Substitutions in a minibinder against a Halobacteriales Roadblock/LAMTOR2 domain

The binder covered an exposed strand of its target, a Roadblock/LAMTOR2 domain-containing protein from Halobacteriales, together with an acidic N-terminal helix and the helical and loop segments that follow the strand. All structures and effects described here were predicted by a model, and none was tested experimentally.

Target sequence: MDDRIETLVDLLESQAGDGLRGVFYGDFRERDYAIAHASEDALEGYEPGHVDEVVDEVVLDVLSADRKEALHDPVGPLRCTVEVYDDGVNVIVLGYEDAPTIFVGLDGDVSNVTPVLEAVQETLA

Starting sequence of the 67-residue binder: SKKEYRWKMRYGGKTLEFLRVKLKKLTEESVERFTKKFLPPGTTATVYVYDPKTDDLLLEVEVVVPN

Binder residues 17 to 22 made backbone hydrogen bonds along target residues I35 to E40, while the end of the binder's helix lay against the target's L43 to V51. Each mutant was made from the current lead, initially the starting design, and compared with it. Substitutions were carried forward only where stated.

The first mutant combined E4R and L23H. Binder E4 lay near the like-charged target E13, and binder L23 rested on target E40. For this pair, predicted binding was lower. R4 formed a salt bridge with E13, but H23 scarcely reached E40, and binder K2, K22 and K24 lost contacts with target residues 39 to 41. Loosening of that patch may have outweighed the improved charge pairing.

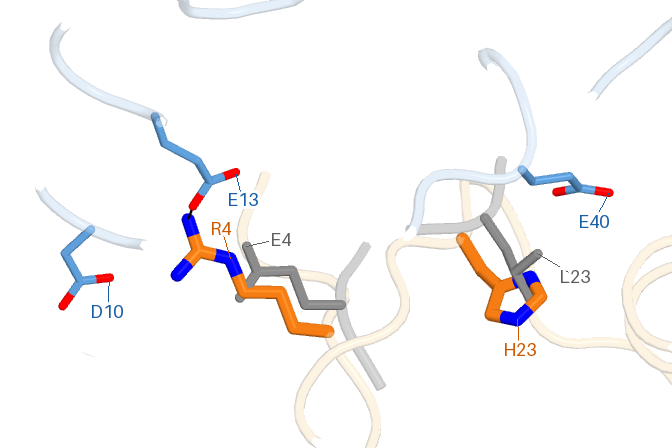
E4R and L23H near target D10, E13 and E40, with old side chains in gray, new ones in orange and target residues in blue. Here and below, any dashes link polar atoms that lie close in one sampled model; some don't hold up in repeat predictions, and the text doesn't count them.

L19Q was paired with R20K. Binder L19 packed against target I5, Y25 and A36, while R20 touched target V9, formed salt bridges with D10 and E13, and bonded to the backbone of A36 and A38. The variant was predicted to lose affinity. Q19 gained a hydrogen bond to Y25 but left I5, and K20 kept the salt bridges but lost V9 and the A36 bond. Preserving the charge was apparently not enough, although either substitution could have been responsible.

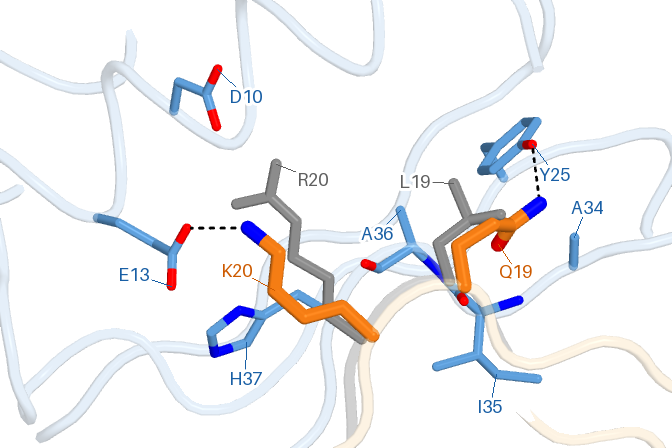
L19Q and R20K with target D10, E13, Y25 and A34 to H37.

F18N and V21H changed a binder residue that lay on target I35 and one that grazed target A38. This mutant fell far short of the current lead in predicted binding. No reliable bound arrangement emerged, so individual contacts could not be assessed. Putting polar groups at two hydrophobic strand positions may have disturbed the binder's pairing edge.

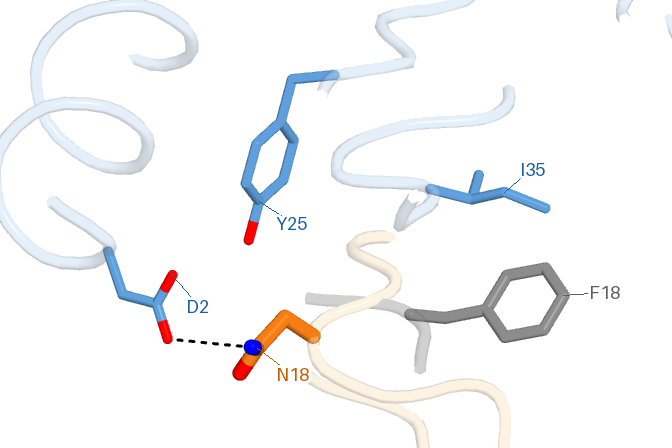
F18N with target D2, Y25 and I35.

In the L16F and V21N mutant, the replaced residues were a leucine against target Y33 and I35 and the valine at the margin of target A38. The model estimated that the pair diminished binding. F16 kept Y33 but lost I35, N21 remained marginal, and binder E17 came near the like-charged target D2. The ring may have fitted less well than leucine, despite some new contacts elsewhere.

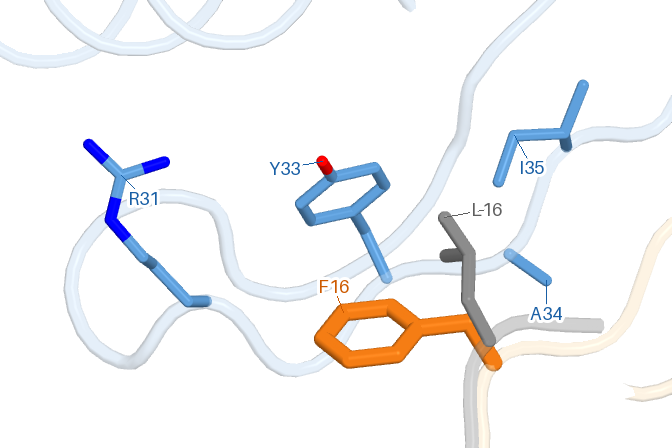
L16F with target R31, Y33, A34 and I35.

K2L and E17K were tested together. Binder K2 packed against target D41 and formed a salt bridge with it, whereas E17 made only backbone contact with target I35. Modelled binding rose, and the mutant became the current lead. L2 kept the packing without the salt bridge. K17 paired with target D2 and lay against A34, and binder R20 gained a bond to the backbone of target E6. Reversing a negative charge beside the acidic helix was a plausible cause, though its effect was not isolated.

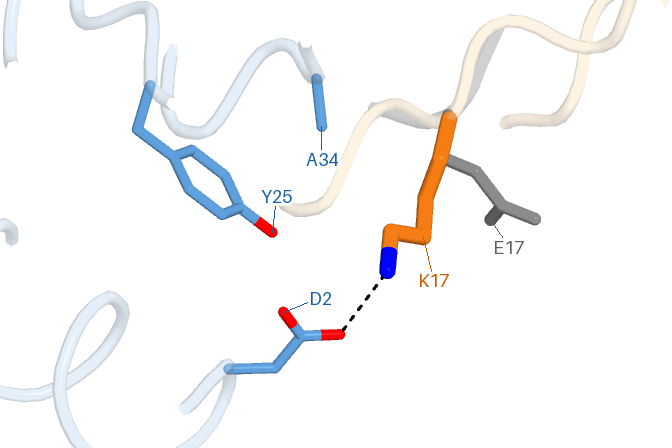
E17K with target D2, Y25 and A34.

K17P and F18L altered the lysine paired with target D2 and the phenylalanine on target I35. With both in place, the binder was expected to bind much more loosely. L18 still touched I35, and P17 kept A34 and a backbone bond to I35. However, the D2 salt bridge disappeared, as did contacts from binder L19 to target I5 and binder R20 to target E6. Proline is poorly suited to strands and may have distorted this one.

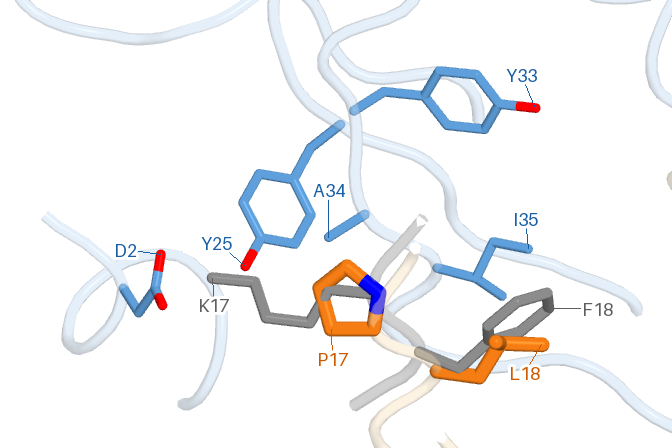
K17P and F18L with target D2, Y25 and Y33 to I35.

L16M was combined with F38L. Binder L16 touched target Y33 and I35, and F38 spanned target I35, L43 and V51. For this combination, computed binding was much lower. M16 retained its partners, but L38 reached only V51. Binder K37 also lost its bond to target Y46, and R20 its bonds to target E6. Poorer filling of the hydrophobic patch by L38 was one possible explanation.

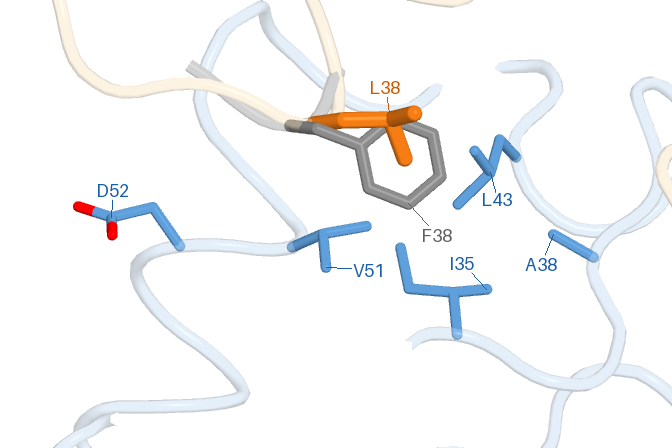
F38L with target I35, A38, L43, V51 and D52.

L19N and V65I replaced the leucine against target I5, Y25 and A36 and a valine that brushed target P48. The variant lost much of its predicted affinity. N19 hydrogen-bonded to target E6 but left I5 and Y25, binder K17 lost target A34, and I65 made no lasting contact. A short amide may have compensated poorly for the lost packing, although an effect of V65I could not be excluded.

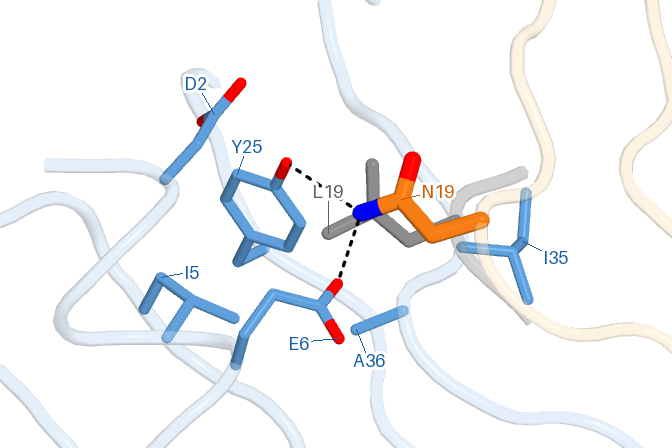
L19N with target D2, I5, E6, Y25, I35 and A36.

L19S changed the same leucine and was accompanied by K24R, at a lysine that made a backbone bond with target E40 and a salt bridge with D41. The mutant underperformed the current lead in modelled binding. R24 extended its salt bridges to target E40 and E44, but S19 lost I5 and Y25, and binder K17 lost target D2 and A34. In this background, the added charge pairs seemed not to offset those losses.

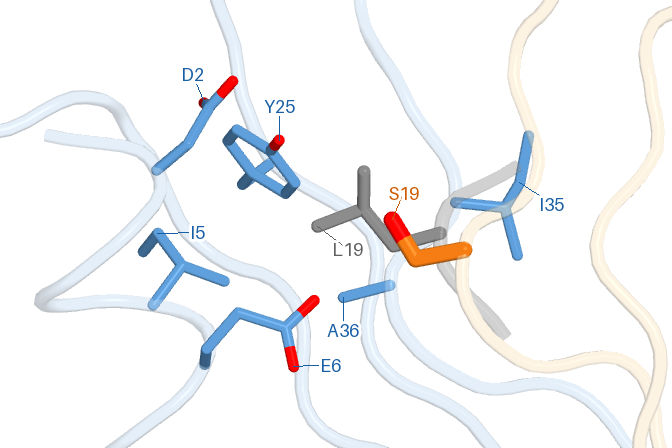
L19S with target D2, I5, E6, Y25, I35 and A36.

L2I and K17R were conservative substitutions at the leucine on target D41 and the lysine on target D2 and A34. The model estimated that they left binding essentially unchanged. I2 made only slight contact with D41, while R17 kept the lysine's partners and added a hydrogen bond to target Y25. Either basic side chain appeared to suit position 17.

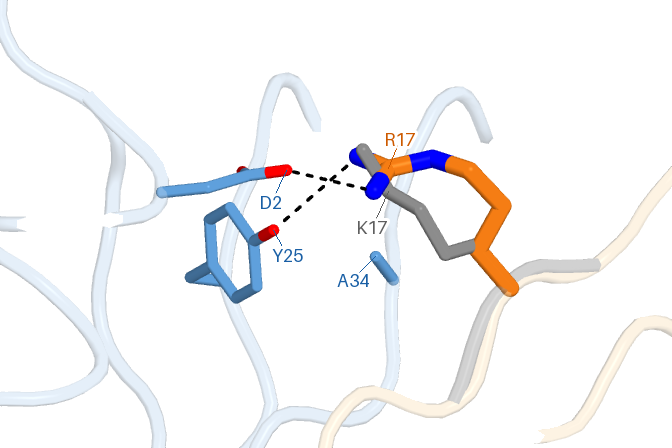
K17R with target D2, Y25 and A34.

L19Y was tested with K24R, again replacing the leucine on target I5, Y25 and A36 and the lysine at target E40 and D41. Binding held about steady, according to the model. Y19 lost I5 but kept Y25 and A36 and reached target M1 and A34, while R24 reproduced the lysine's contacts. The broad ring may have compensated for binder K17 losing target D2 and A34.

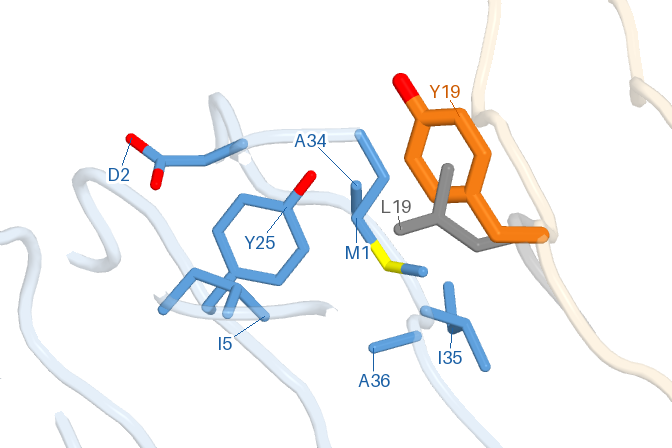
L19Y with target M1, D2, I5, Y25 and A34 to A36.

K17N and R20W removed the lysine paired with target D2 and the arginine paired with target E6, D10 and E13. So modified, the binder was predicted to bind far more weakly, and the model could not place it with confidence. Losing both positive charges facing the acidic helix was a likely cause, possibly compounded by the bulk of tryptophan.

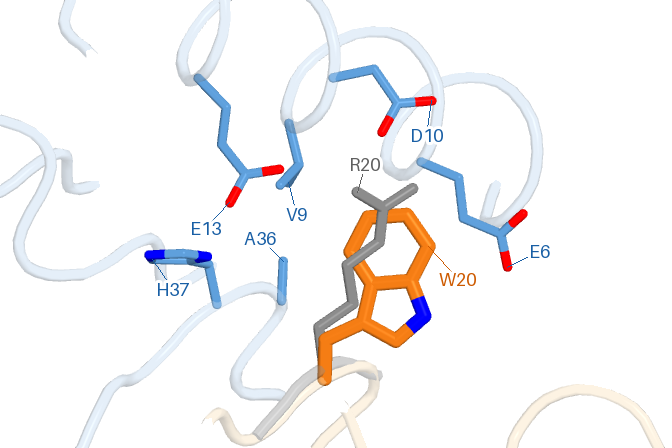
R20W with target E6, V9, D10, E13, A36 and H37.

V21L and K36L affected the valine at the edge of target A38 and a lysine whose backbone bonded to target G49. For these substitutions, predicted binding was much lower. Both leucines kept the earlier contacts, and only the bond from binder R20 to the backbone of target E6 was lost. The contacts did not explain so large a decline.

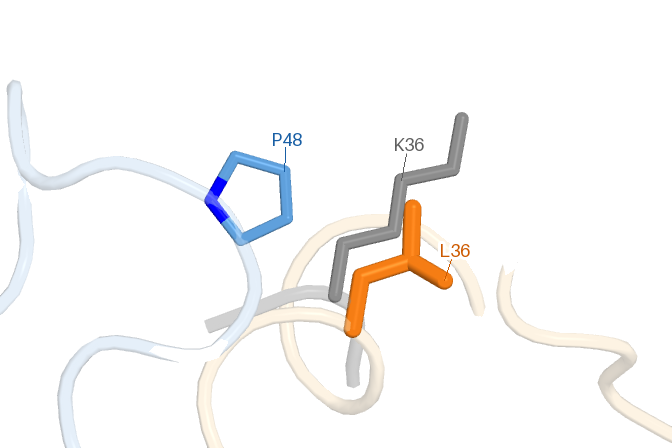
K36L with target P48.

F18L and F38I replaced two phenylalanines that both touched target I35, with F38 also reaching target L43 and V51. The variant showed a large gain in predicted affinity and became the current lead. L18 stayed on I35. I38 gave up L43, kept I35 and V51, and added a backbone bond with target D52, while binder L16 gained target A34. The smaller side chains may have let the binder seat more closely. Neither could be credited alone, but the result suggested that proline had been the main liability in the earlier K17P and F18L mutant.

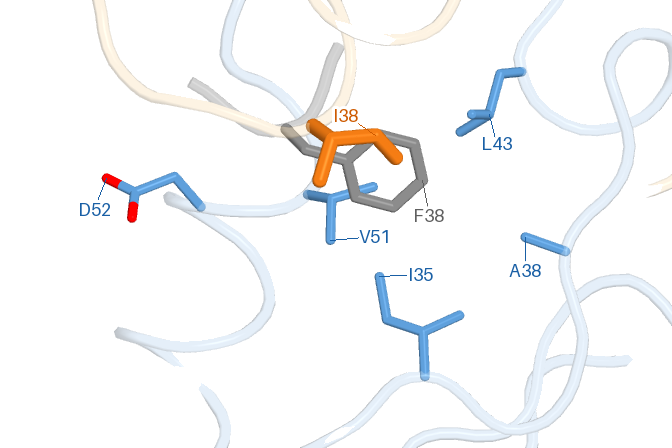
F38I with target I35, A38, L43, V51 and D52.

L19S and K24R were then repeated in the new background, where L19 still touched target I5, Y25 and A36, and K24 target E40 and D41. The mutant roughly matched the current lead in computed binding. As before, S19 lost I5 and Y25, and binder K17 lost target D2 and A34, while R24 simply kept the lysine's partners. Because this pair had previously been unfavorable, a better fit elsewhere may have made these contacts less necessary.

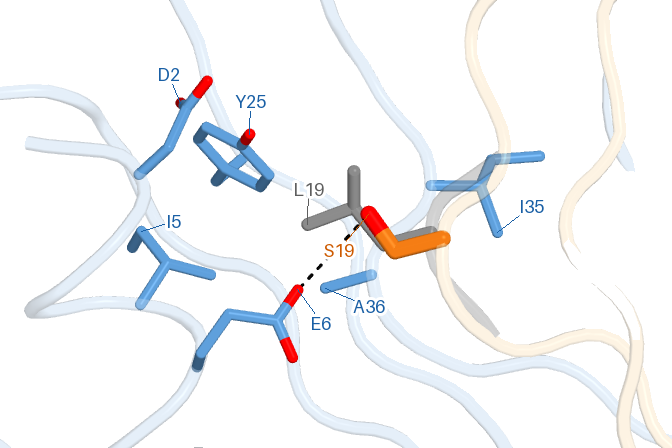
L19S with target D2, I5, E6, Y25, I35 and A36.

K24R, at the lysine beside target E40 and D41, was also combined with D56E, in a binder loop with no persistent target contact. The model estimated no appreciable change in binding. R24 kept both interactions and added packing against E40, while E56 stayed out of contact. Both substitutions preserved charge, which probably explained the tolerance.

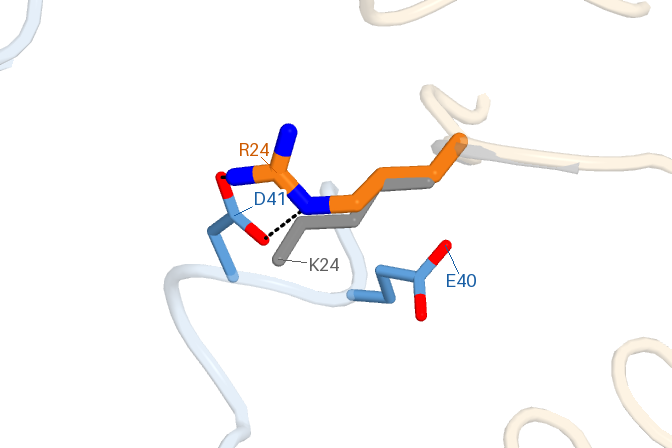
K24R with target E40 and D41.

R20H and L39N changed the arginine that engaged target E6, V9, D10 and E13 and a leucine in light contact with target G49 and D52. Modelled binding dropped sharply. H20 hydrogen-bonded to E6, touched V9 and target H37 and kept its backbone pairing, but formed no salt bridges. N39 only grazed G49. A shorter, largely neutral histidine was probably a poor partner for the acidic cluster.

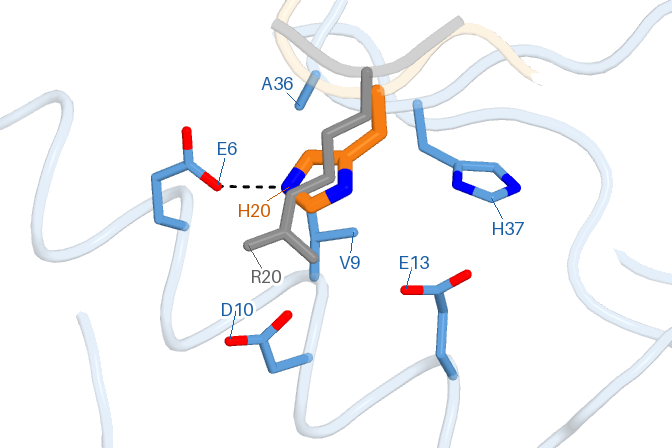
R20H with target E6, V9, D10, E13, A36 and H37.

L16V and R20Y replaced the leucine lying along target Y33 to I35 and the same arginine at the acidic helix. With these substitutions, the binder was expected to hold the target much more loosely. V16 made no stable contact, and Y20 packed against target E6 and V9 without salt bridges. Binder K17, L19 and I38 also lost contacts, suggesting that the loss of reach and charge loosened the wider interface.

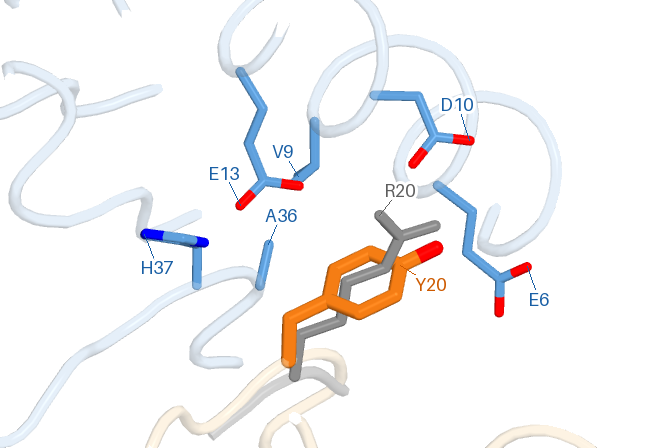
R20Y with target E6, V9, D10, E13, A36 and H37.

K22R was paired with K37I. Binder K22 formed a salt bridge with target E13 and lay along H37 to E40. K37 packed against target L43 and Y46, hydrogen-bonded to their backbones, and made main-chain bonds with H50 and V51. For this mutant, predicted binding was lower. R22 preserved the lysine's contacts, whereas I37 kept only the L43 packing and main-chain bonds. The likelier cause was that isoleucine has no amino group to offer the target loop.

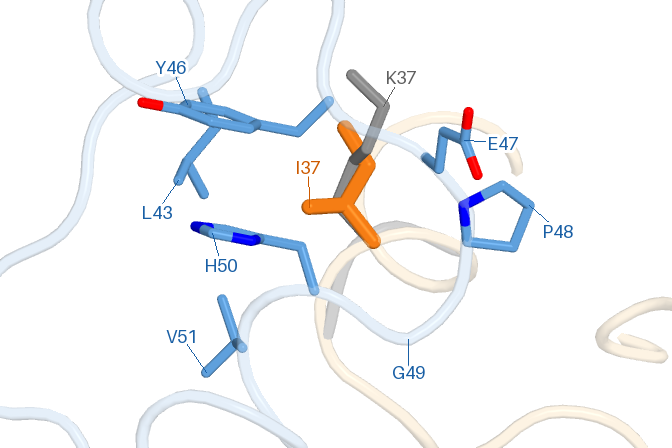
K37I with target L43 and Y46 to V51.

The best design overall carried K2L, E17K, F18L and F38I. It was predicted to bind far better than the starting design, with a confidently modelled interface.

Final sequence: SLKEYRWKMRYGGKTLKLLRVKLKKLTEESVERFTKKILPPGTTATVYVYDPKTDDLLLEVEVVVPN

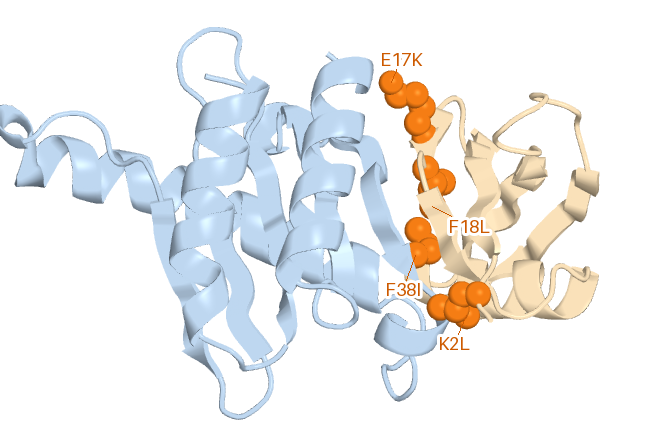
The final complex, with the target in pale blue, the binder in pale orange and side chains that differ from the start as orange spheres.

Taken together, the predictions favored a binder that paired its backbone with target I35 to E40 and presented positive charge to the acidic residues nearby. Arginine was preferred at binder position 20, facing target E6, D10 and E13, and every mutant that replaced it fared worse, though each carried a second substitution. Lysine or arginine suited position 17, near target D2, and position 24, near target D41. A basic residue at 22 maintained the salt bridge to target E13, and lysine at 37 supplied hydrogen bonds to the target's L43 and Y46 backbone.

Around target I35, the predictions favored leucine at binder positions 16 and 18 with isoleucine at 38, alongside the unchanged F34 against target A38 to L43. Shape seemed to matter, since the mutant with leucine at 38 did poorly. Position 19 accepted leucine or tyrosine, and serine only in the later background. The predictions argued against proline in the pairing strand, amide side chains at 19, neutral or aromatic residues at 20 and replacement of V21, with the caveat that all were tested in pairs. An added salt bridge or hydrogen bond was not sufficient to improve predicted binding when nearby packing was lost.